Design review of an antibody Fv against a bacterial glutaredoxin domain

The target is a bacterial glutaredoxin domain-containing protein, and the sequence used here may be just one domain of it.

Target sequence: MDKVLIFGKDDCPYTSGAREDYIGRGIPFEYINVKKSKDGMKKMLEYSGGRREVPVIVEGKKITVGFGGGT

Starting heavy (HC) and light (LC) variable domains: VH: EVQLVQSGAEVKKPGSSVKVSCKASGYTFTYNAISWVRQAPGQGLEWMGEINLVLKKAYYAQKFQGRVTITADESTSTAYMELSSLRSEDTAVYYCAREEILAYYLEYWGQGTLVTVSS VL: NFMLTQPHSVSESPGKTVTISCTRSSGSIRGNDVQWYQQRPGSAPTTVIYRYSERPSGVPDRFSGSIDSSSNSASLTISGLKTEDEADYYCQSYDTSVNTDVFGGGTKLTVL

Here is the predicted structure of the unmutated complex.
């Protein structure tokens, strides 16, 4: 089972919403703060095809930009 | 123009293997996934698996796990699907299709490859 | 794991409207985007609808898509039917729980 990755920023409400949703469902994830990690930002951009909007969520083969319709 | 061109039709005996190729052109090969979908005569579409070149990982439908191997050669922009231990019920047209990353639909399809398995 | 169920066949006269349903067996129809493919005899499928209701470039606006949460289904609607619309139609969605693309069983549209 691949670990869920959430790329985001601490001050983004959609990033916070994604983290709270995964916690509430009991689904483990790794949070990557892209403002604090150059490697994290680079990886996020590889997955998103260059899109800088957060959050970027990687779950299995699915890559999603945004949460709940927003970034 | 995006194109997916598949290898030609094959006639195989039960118990053997087949490897179908899918040559991609007109886009950056490593920014997408290539899915494999088959269709037995008179039947519907059946997803077999994919090679995801963004995630660098293959994914397989449970039904085919252990019999199918999906790979890619980035230097030739070619994906491959190999199905082993062939049976008569594996007679089908095998399609490759480019799965759109982030949208997850199959926008561009190859022409299909007929694989006939008969004794 | 969910399944997508379509009627086996539908028929209608030229100029009329037909609707093809795609019902999801478990979890919400809104949980994963639904696509529609057209397959004419002897040809590879082509996309006519993606993300429930979006048309790719070149697809006529007489093809439309919708969803109905109460029946847990998506629908493809084809208005102003033409004889060239005679084809098999498949819905498709992604099952996140098993990382699998799921197709409906297909619907044969006859235009008489």

The site centers on the target's Gly60 and Lys61 loop and the strand carrying Lys62, Ile63 and Val65, with helical Tyr47 and N-terminal Asp2 alongside. Binder residues are marked HC or LC and numbered sequentially along each chain, and unmarked residues belong to the target. Every structure and outcome here comes from computation, and nothing has been measured.

In the starting design, HC Glu50, HC Glu99 and LC Asp101 form salt bridges with Lys61, while HC Lys57 pairs with Asp2. HC Val54, HC Leu55 and HC Leu102 cover the patch formed by Tyr47, Ile63 and Val65.

The first variant changes LC tyrosine 94 to leucine in CDR-L3, where the ring rests against Lys61 and Lys62. The mutation is predicted to be beneficial, and this variant becomes the current lead. Leucine touches the same lysines, LC Thr96 now reaches Lys62, and HC Tyr59 loses contact with Gly60. An aliphatic side chain seems sufficient against the lysines' hydrocarbon stems, and its smaller size may let the loop settle closer.

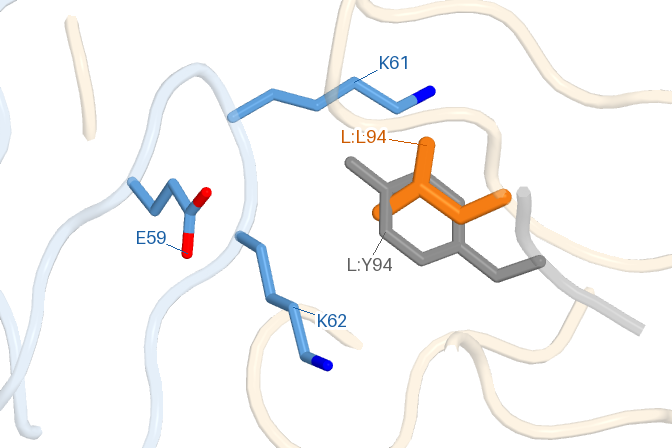
LC tyrosine 94 to leucine, with the old side chain in gray, the new one in orange, and target Glu59, Lys61 and Lys62 in blue. Dashes in these pictures mark polar contacts in a single prediction; the discussion ignores those that don't recur across predictions.

Nearby, LC threonine 96 to arginine replaces a residue lying against Lys62. The change is predicted to be neutral and is not kept. Arginine forms a salt bridge with Glu59 but also brings its positive charge near Lys62, so attraction and repulsion may roughly cancel.

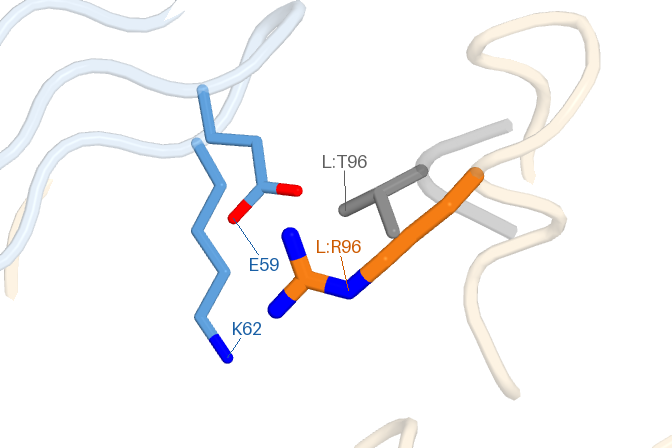
LC threonine 96 to arginine, beside target Glu59 and Lys62.

The next variant combines HC glutamate 50 to isoleucine, HC tyrosine 104 to leucine and LC aspartate 101 to glutamate. The original acids, in CDR-H2 and CDR-L3, pair with Lys61, while the CDR-H3 tyrosine contacts Lys62 and hydrogen bonds to the Ile63 backbone. The calculation strongly disfavors this combination, and the current lead stands. No reliable bound arrangement emerges. Disturbing the charges around Lys61 is a plausible cause, though it cannot be separated from losing the tyrosine.

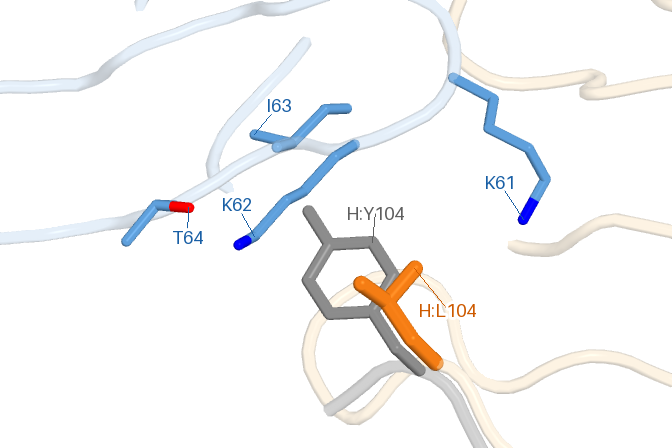
HC tyrosine 104 to leucine, with target Lys61, Lys62, Ile63 and Thr64.

HC glutamate 99 to arginine reverses the charge of a CDR-H3 residue that pairs with Lys61. By the model, this variant is about as likely to bind as the current lead, which stays. Arginine puts a like charge near Lys61, and both the HC Tyr104 bond to Ile63 and the LC Thr96 contact with Lys62 disappear. The contacts do not explain this tolerance, but it suggests that this particular salt bridge is dispensable.

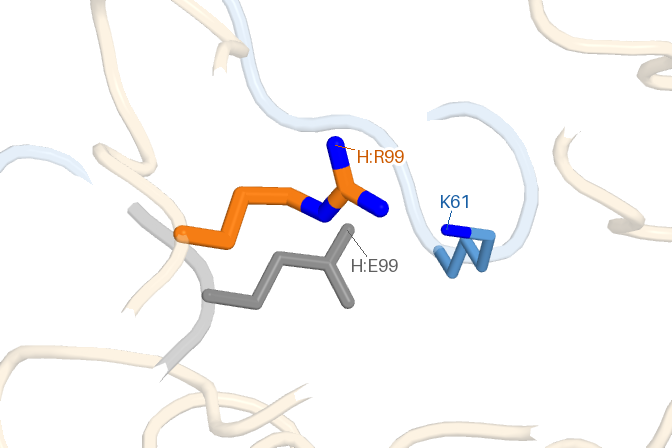
HC glutamate 99 to arginine, next to target Lys61.

Another variant makes the mutations HC leucine 55 to isoleucine, HC tyrosine 59 to glutamine and LC asparagine 99 to histidine. In CDR-H2, the leucine touches Tyr47, Lys61 and Ile63, and the tyrosine leans on Lys61. The CDR-L3 asparagine lies against Gly60 and Lys61, hydrogen bonding to Asp2 and the Lys61 backbone. Together the mutations are expected to reduce affinity sharply, and none is kept. The model cannot place this Fv with confidence, perhaps because several surfaces around Lys61 change shape at once.

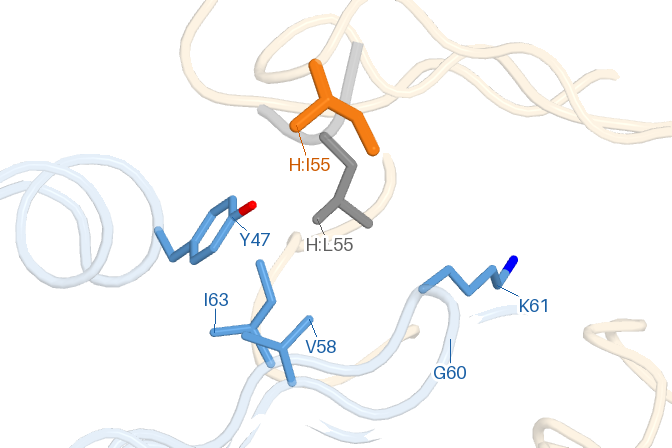
HC leucine 55 to isoleucine, overlaid on the earlier design's pose, with target Tyr47, Val58, Gly60, Lys61 and Ile63.

On its own, HC leucine 55 to glycine removes the side chain that spans Tyr47, Lys61 and Ile63. This is computed to be highly unfavorable, so the leucine stays. The bound geometry becomes uncertain. Lost hydrophobic contact is the likely cost, and glycine may also loosen CDR-H2.

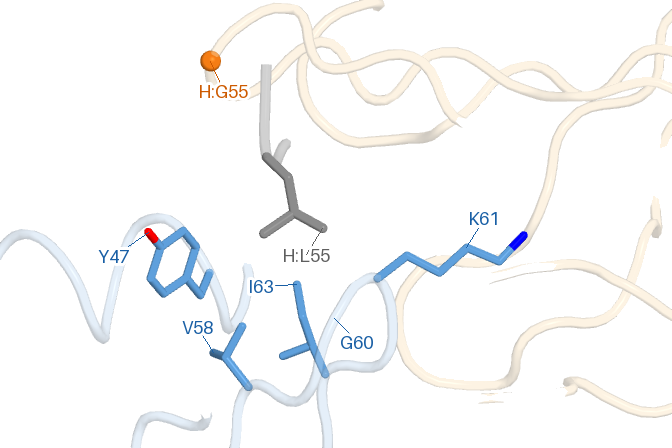
HC leucine 55 to glycine, overlaid on the earlier design's pose, with target Tyr47, Val58, Gly60, Lys61 and Ile63.

Within the same CDR, HC glutamate 50 to alanine, HC leucine 55 to phenylalanine and HC lysine 57 to asparagine are tried together. The original residues supply a salt bridge to Lys61, the packing just described, and a salt bridge to Asp2, respectively. The variant is far less likely to bind, by the model, and is set aside. There is no trustworthy complex to inspect. Lost charge pairing, crowding by the larger ring, or both could be responsible.

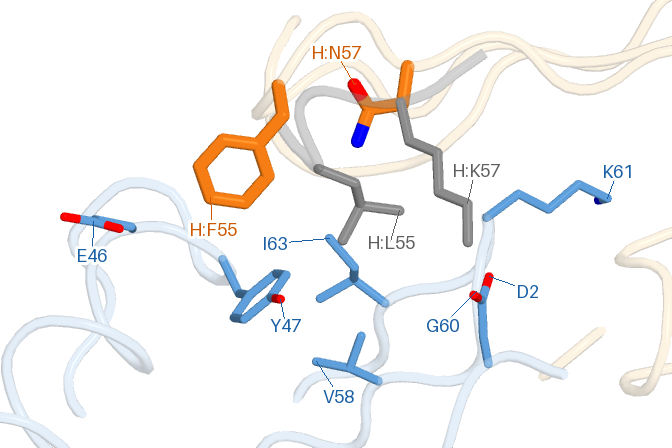
HC leucine 55 to phenylalanine and HC lysine 57 to asparagine, with target residues including Asp2, Tyr47, Lys61 and Ile63.

HC tyrosine 59 to valine swaps the ring that lies against Lys61 for a short, branched side chain. The mutation is predicted to be severely deleterious, leaving the current lead in place. Although the model settles on no dependable binding mode, a reasonable inference is that valine lacks the reach and flat face needed to cover the lysine.

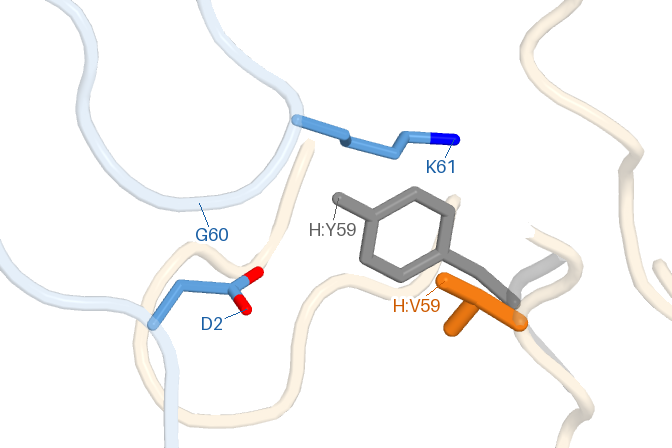
HC tyrosine 59 to valine, overlaid on the earlier design's pose, with target Asp2, Gly60 and Lys61.

HC isoleucine 101 to leucine is paired with LC asparagine 99 to serine. The CDR-H3 isoleucine has no persistent target contact, whereas the asparagine engages Asp2, Gly60 and Lys61. The pair is favored by the calculation, and both mutations enter the current lead. Serine keeps the packing and backbone hydrogen bond at Lys61 while giving up Asp2 and Gly60. The new leucine grazes Tyr47, Ser48, Gly49 and Ile63, and LC Thr96 gains contact with Glu59. An easier fit for serine or a little extra hydrophobic coverage could explain the gain, but neither mutation is tested alone.

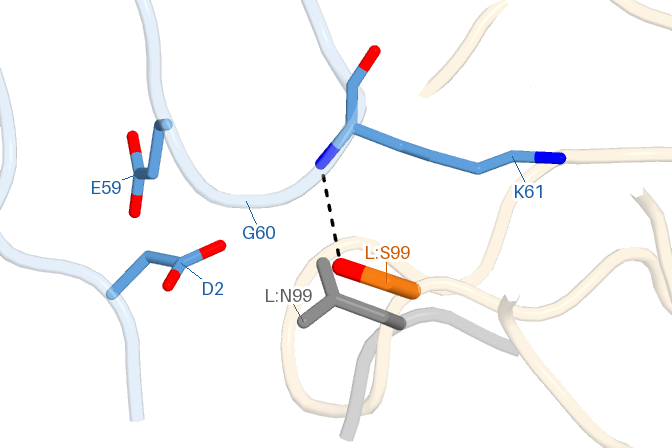
LC asparagine 99 to serine, with target Asp2, Glu59, Gly60 and Lys61.

The following variant changes LC asparagine 32 to glutamate, LC proline 56 to alanine and LC threonine 100 to serine, in CDR-L1, CDR-L2 and CDR-L3 respectively. The asparagine only brushes Lys62, and the others make no lasting contact. This set is expected to enhance affinity and is carried forward as the current lead. Glutamate forms a salt bridge with Lys62, while the alanine and serine remain off the interface. The new charge pair is the most visible explanation, although indirect effects of the other mutations cannot be excluded.

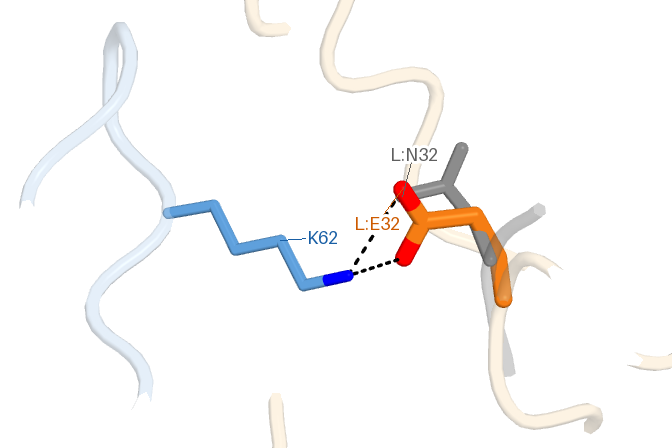
LC asparagine 32 to glutamate, beside target Lys62.

HC glutamate 99 to valine comes with LC threonine 96 to isoleucine. The glutamate pairs with Lys61, and the threonine sits against Glu59 and Lys62. The result is computed to be unfavorable, and neither mutation is retained. Valine makes no consistent contact, isoleucine keeps the threonine's partners, and HC Tyr104 adds packing against Ile63. Because arginine at HC 99 is tolerated in an earlier lead, the lost salt bridge is an incomplete explanation. Valine's branched, nonpolar shape may suit the position poorly, or isoleucine may be too bulky between charged neighbors.

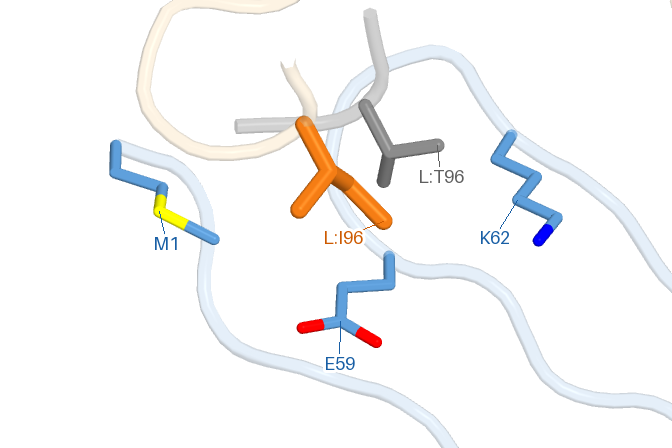
LC threonine 96 to isoleucine, with target Met1, Glu59 and Lys62.

Next come HC tyrosine 104 to threonine, HC glutamate 107 to aspartate and LC aspartate 33 to proline. Of these CDR-H3 and CDR-L1 residues, only the tyrosine steadily engages the target, at Lys62 and the Ile63 backbone. The variant is predicted to be strongly deleterious and is dropped. None of the new residues holds a target contact, and LC Thr96 loses Lys62. Removal of the tyrosine is the likeliest cause, though the other mutations could alter loop shape.

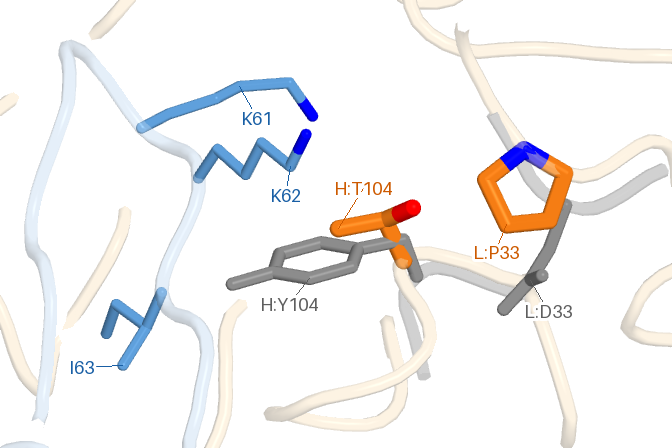
HC tyrosine 104 to threonine and LC aspartate 33 to proline, with target Lys61, Lys62 and Ile63.

A further variant carries HC asparagine 52 to glutamate, LC glutamate 32 to tyrosine and LC threonine 96 to histidine. The CDR-H2 asparagine lightly touches Lys61, the LC glutamate pairs with Lys62, and the threonine contacts Glu59 and Lys62. The calculation heavily disfavors the variant, so the current lead is unchanged. Its placement on the target is unresolved. Removing an acid and adding rings near Lys62 may be costly, as may another negative charge near the acids surrounding Lys61.

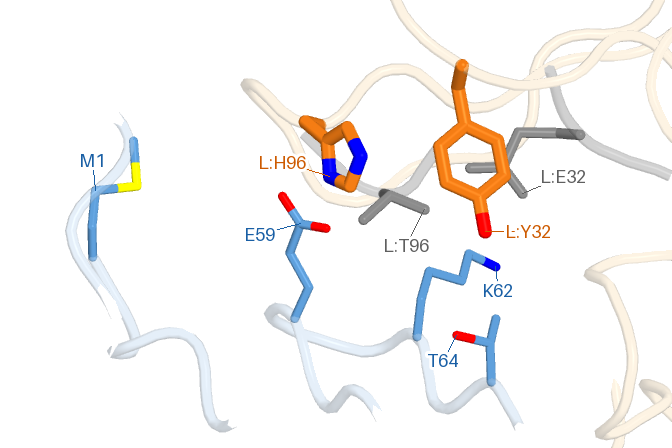
LC threonine 96 to histidine and LC glutamate 32 to tyrosine, with target Met1, Glu59, Lys62 and Thr64.

HC tyrosine 105 to histidine, in CDR-H3, is combined with LC aspartate 33 to proline and LC threonine 96 to valine. Only the threonine has regular partners, Glu59 and Lys62. Affinity is expected to stay about the same, and the mutations are not adopted. Valine, close to threonine in size and shape, keeps those contacts, and the other residues remain disengaged. Tolerance of the proline here suggests that it is not the main problem in the variant with threonine at HC 104.

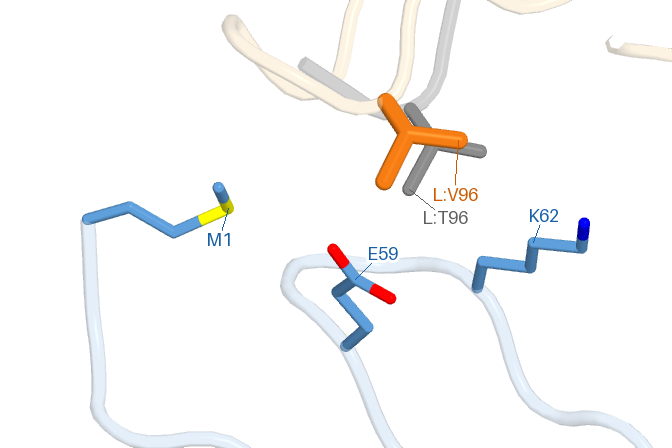
LC threonine 96 to valine, with target Met1, Glu59 and Lys62.

LC serine 99 to tryptophan replaces the small residue that touches Lys61 and hydrogen bonds to its backbone. By the model, this variant is much less likely to bind, and serine is retained. Tryptophan spreads across Glu59, Gly60, Lys61 and Lys62, but the backbone bond is gone. HC Glu99 also loses its salt bridge, and LC Leu94 separates from Lys61 and Lys62. The large ring appears to gain its own contacts by displacing its neighbors.

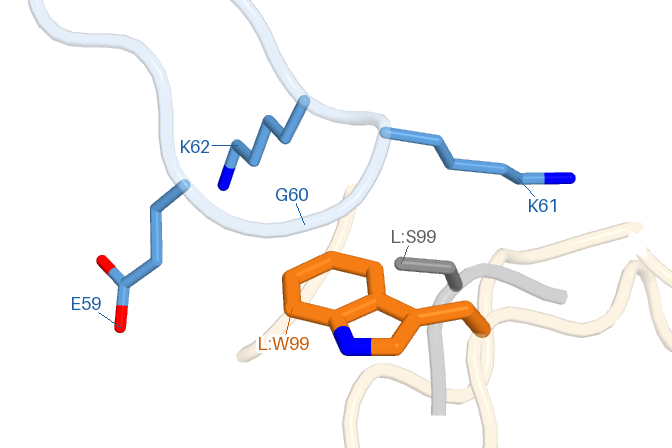
LC serine 99 to tryptophan, with target Glu59, Gly60, Lys61 and Lys62.

The best design overall carries HC isoleucine 101 to leucine, LC asparagine 32 to glutamate, LC proline 56 to alanine, LC tyrosine 94 to leucine, LC asparagine 99 to serine and LC threonine 100 to serine. It is computed to be far more favorable than the start, with moderate confidence in the predicted interface.

Final sequences: VH: EVQLVQSGAEVKKPGSSVKVSCKASGYTFTYNAISWVRQAPGQGLEWMGEINLVLKKAYYAQKFQGRVTITADESTSTAYMELSSLRSEDTAVYYCAREELLAYYLEYWGQGTLVTVSS VL: NFMLTQPHSVSESPGKTVTISCTRSSGSIRGEDVQWYQQRPGSAPTTVIYRYSERASGVPDRFSGSIDSSSNSASLTISGLKTEDEADYYCQSLDTSVSSDVFGGGTKLTVL

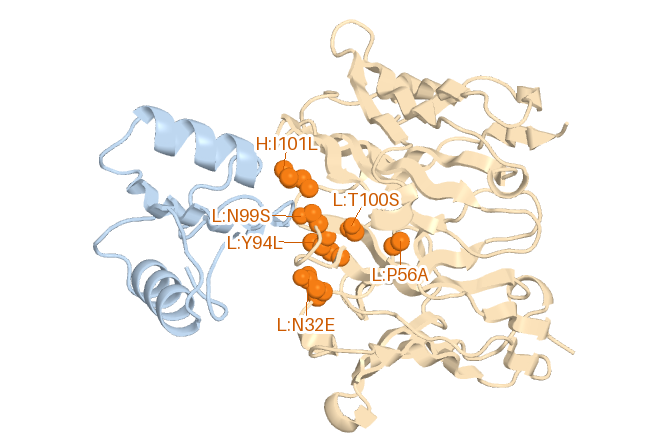
The whole final complex, with the target in pale blue, the binder in pale orange, and side chains that differ from the start as orange spheres.

The predictions favor a binder that meets Lys61 and Lys62 with acids at their charged tips and close packing along their stems. HC Glu50, HC Glu99 and LC Asp101 serve Lys61, and LC Glu32 serves Lys62. Of these acids, only HC Glu99 is changed alone, and it appears replaceable by arginine. Single mutations support leucine at LC 94, tyrosine over valine at HC 59, and leucine over glycine at HC 55, which covers the neighboring hydrophobic patch together with the untested HC Val54 and HC Leu102.

The predictions also favor keeping the hydrogen bonds to the Lys61 backbone, through a small polar residue at LC 99, and, on evidence from combined mutations, keeping tyrosine at HC 104. LC 96 accepts threonine, valine or arginine without a clear preference. The changes to avoid are a bulky ring at LC 99, stripping back HC 55 or HC 59, and altering several partners of the lysine pair at once.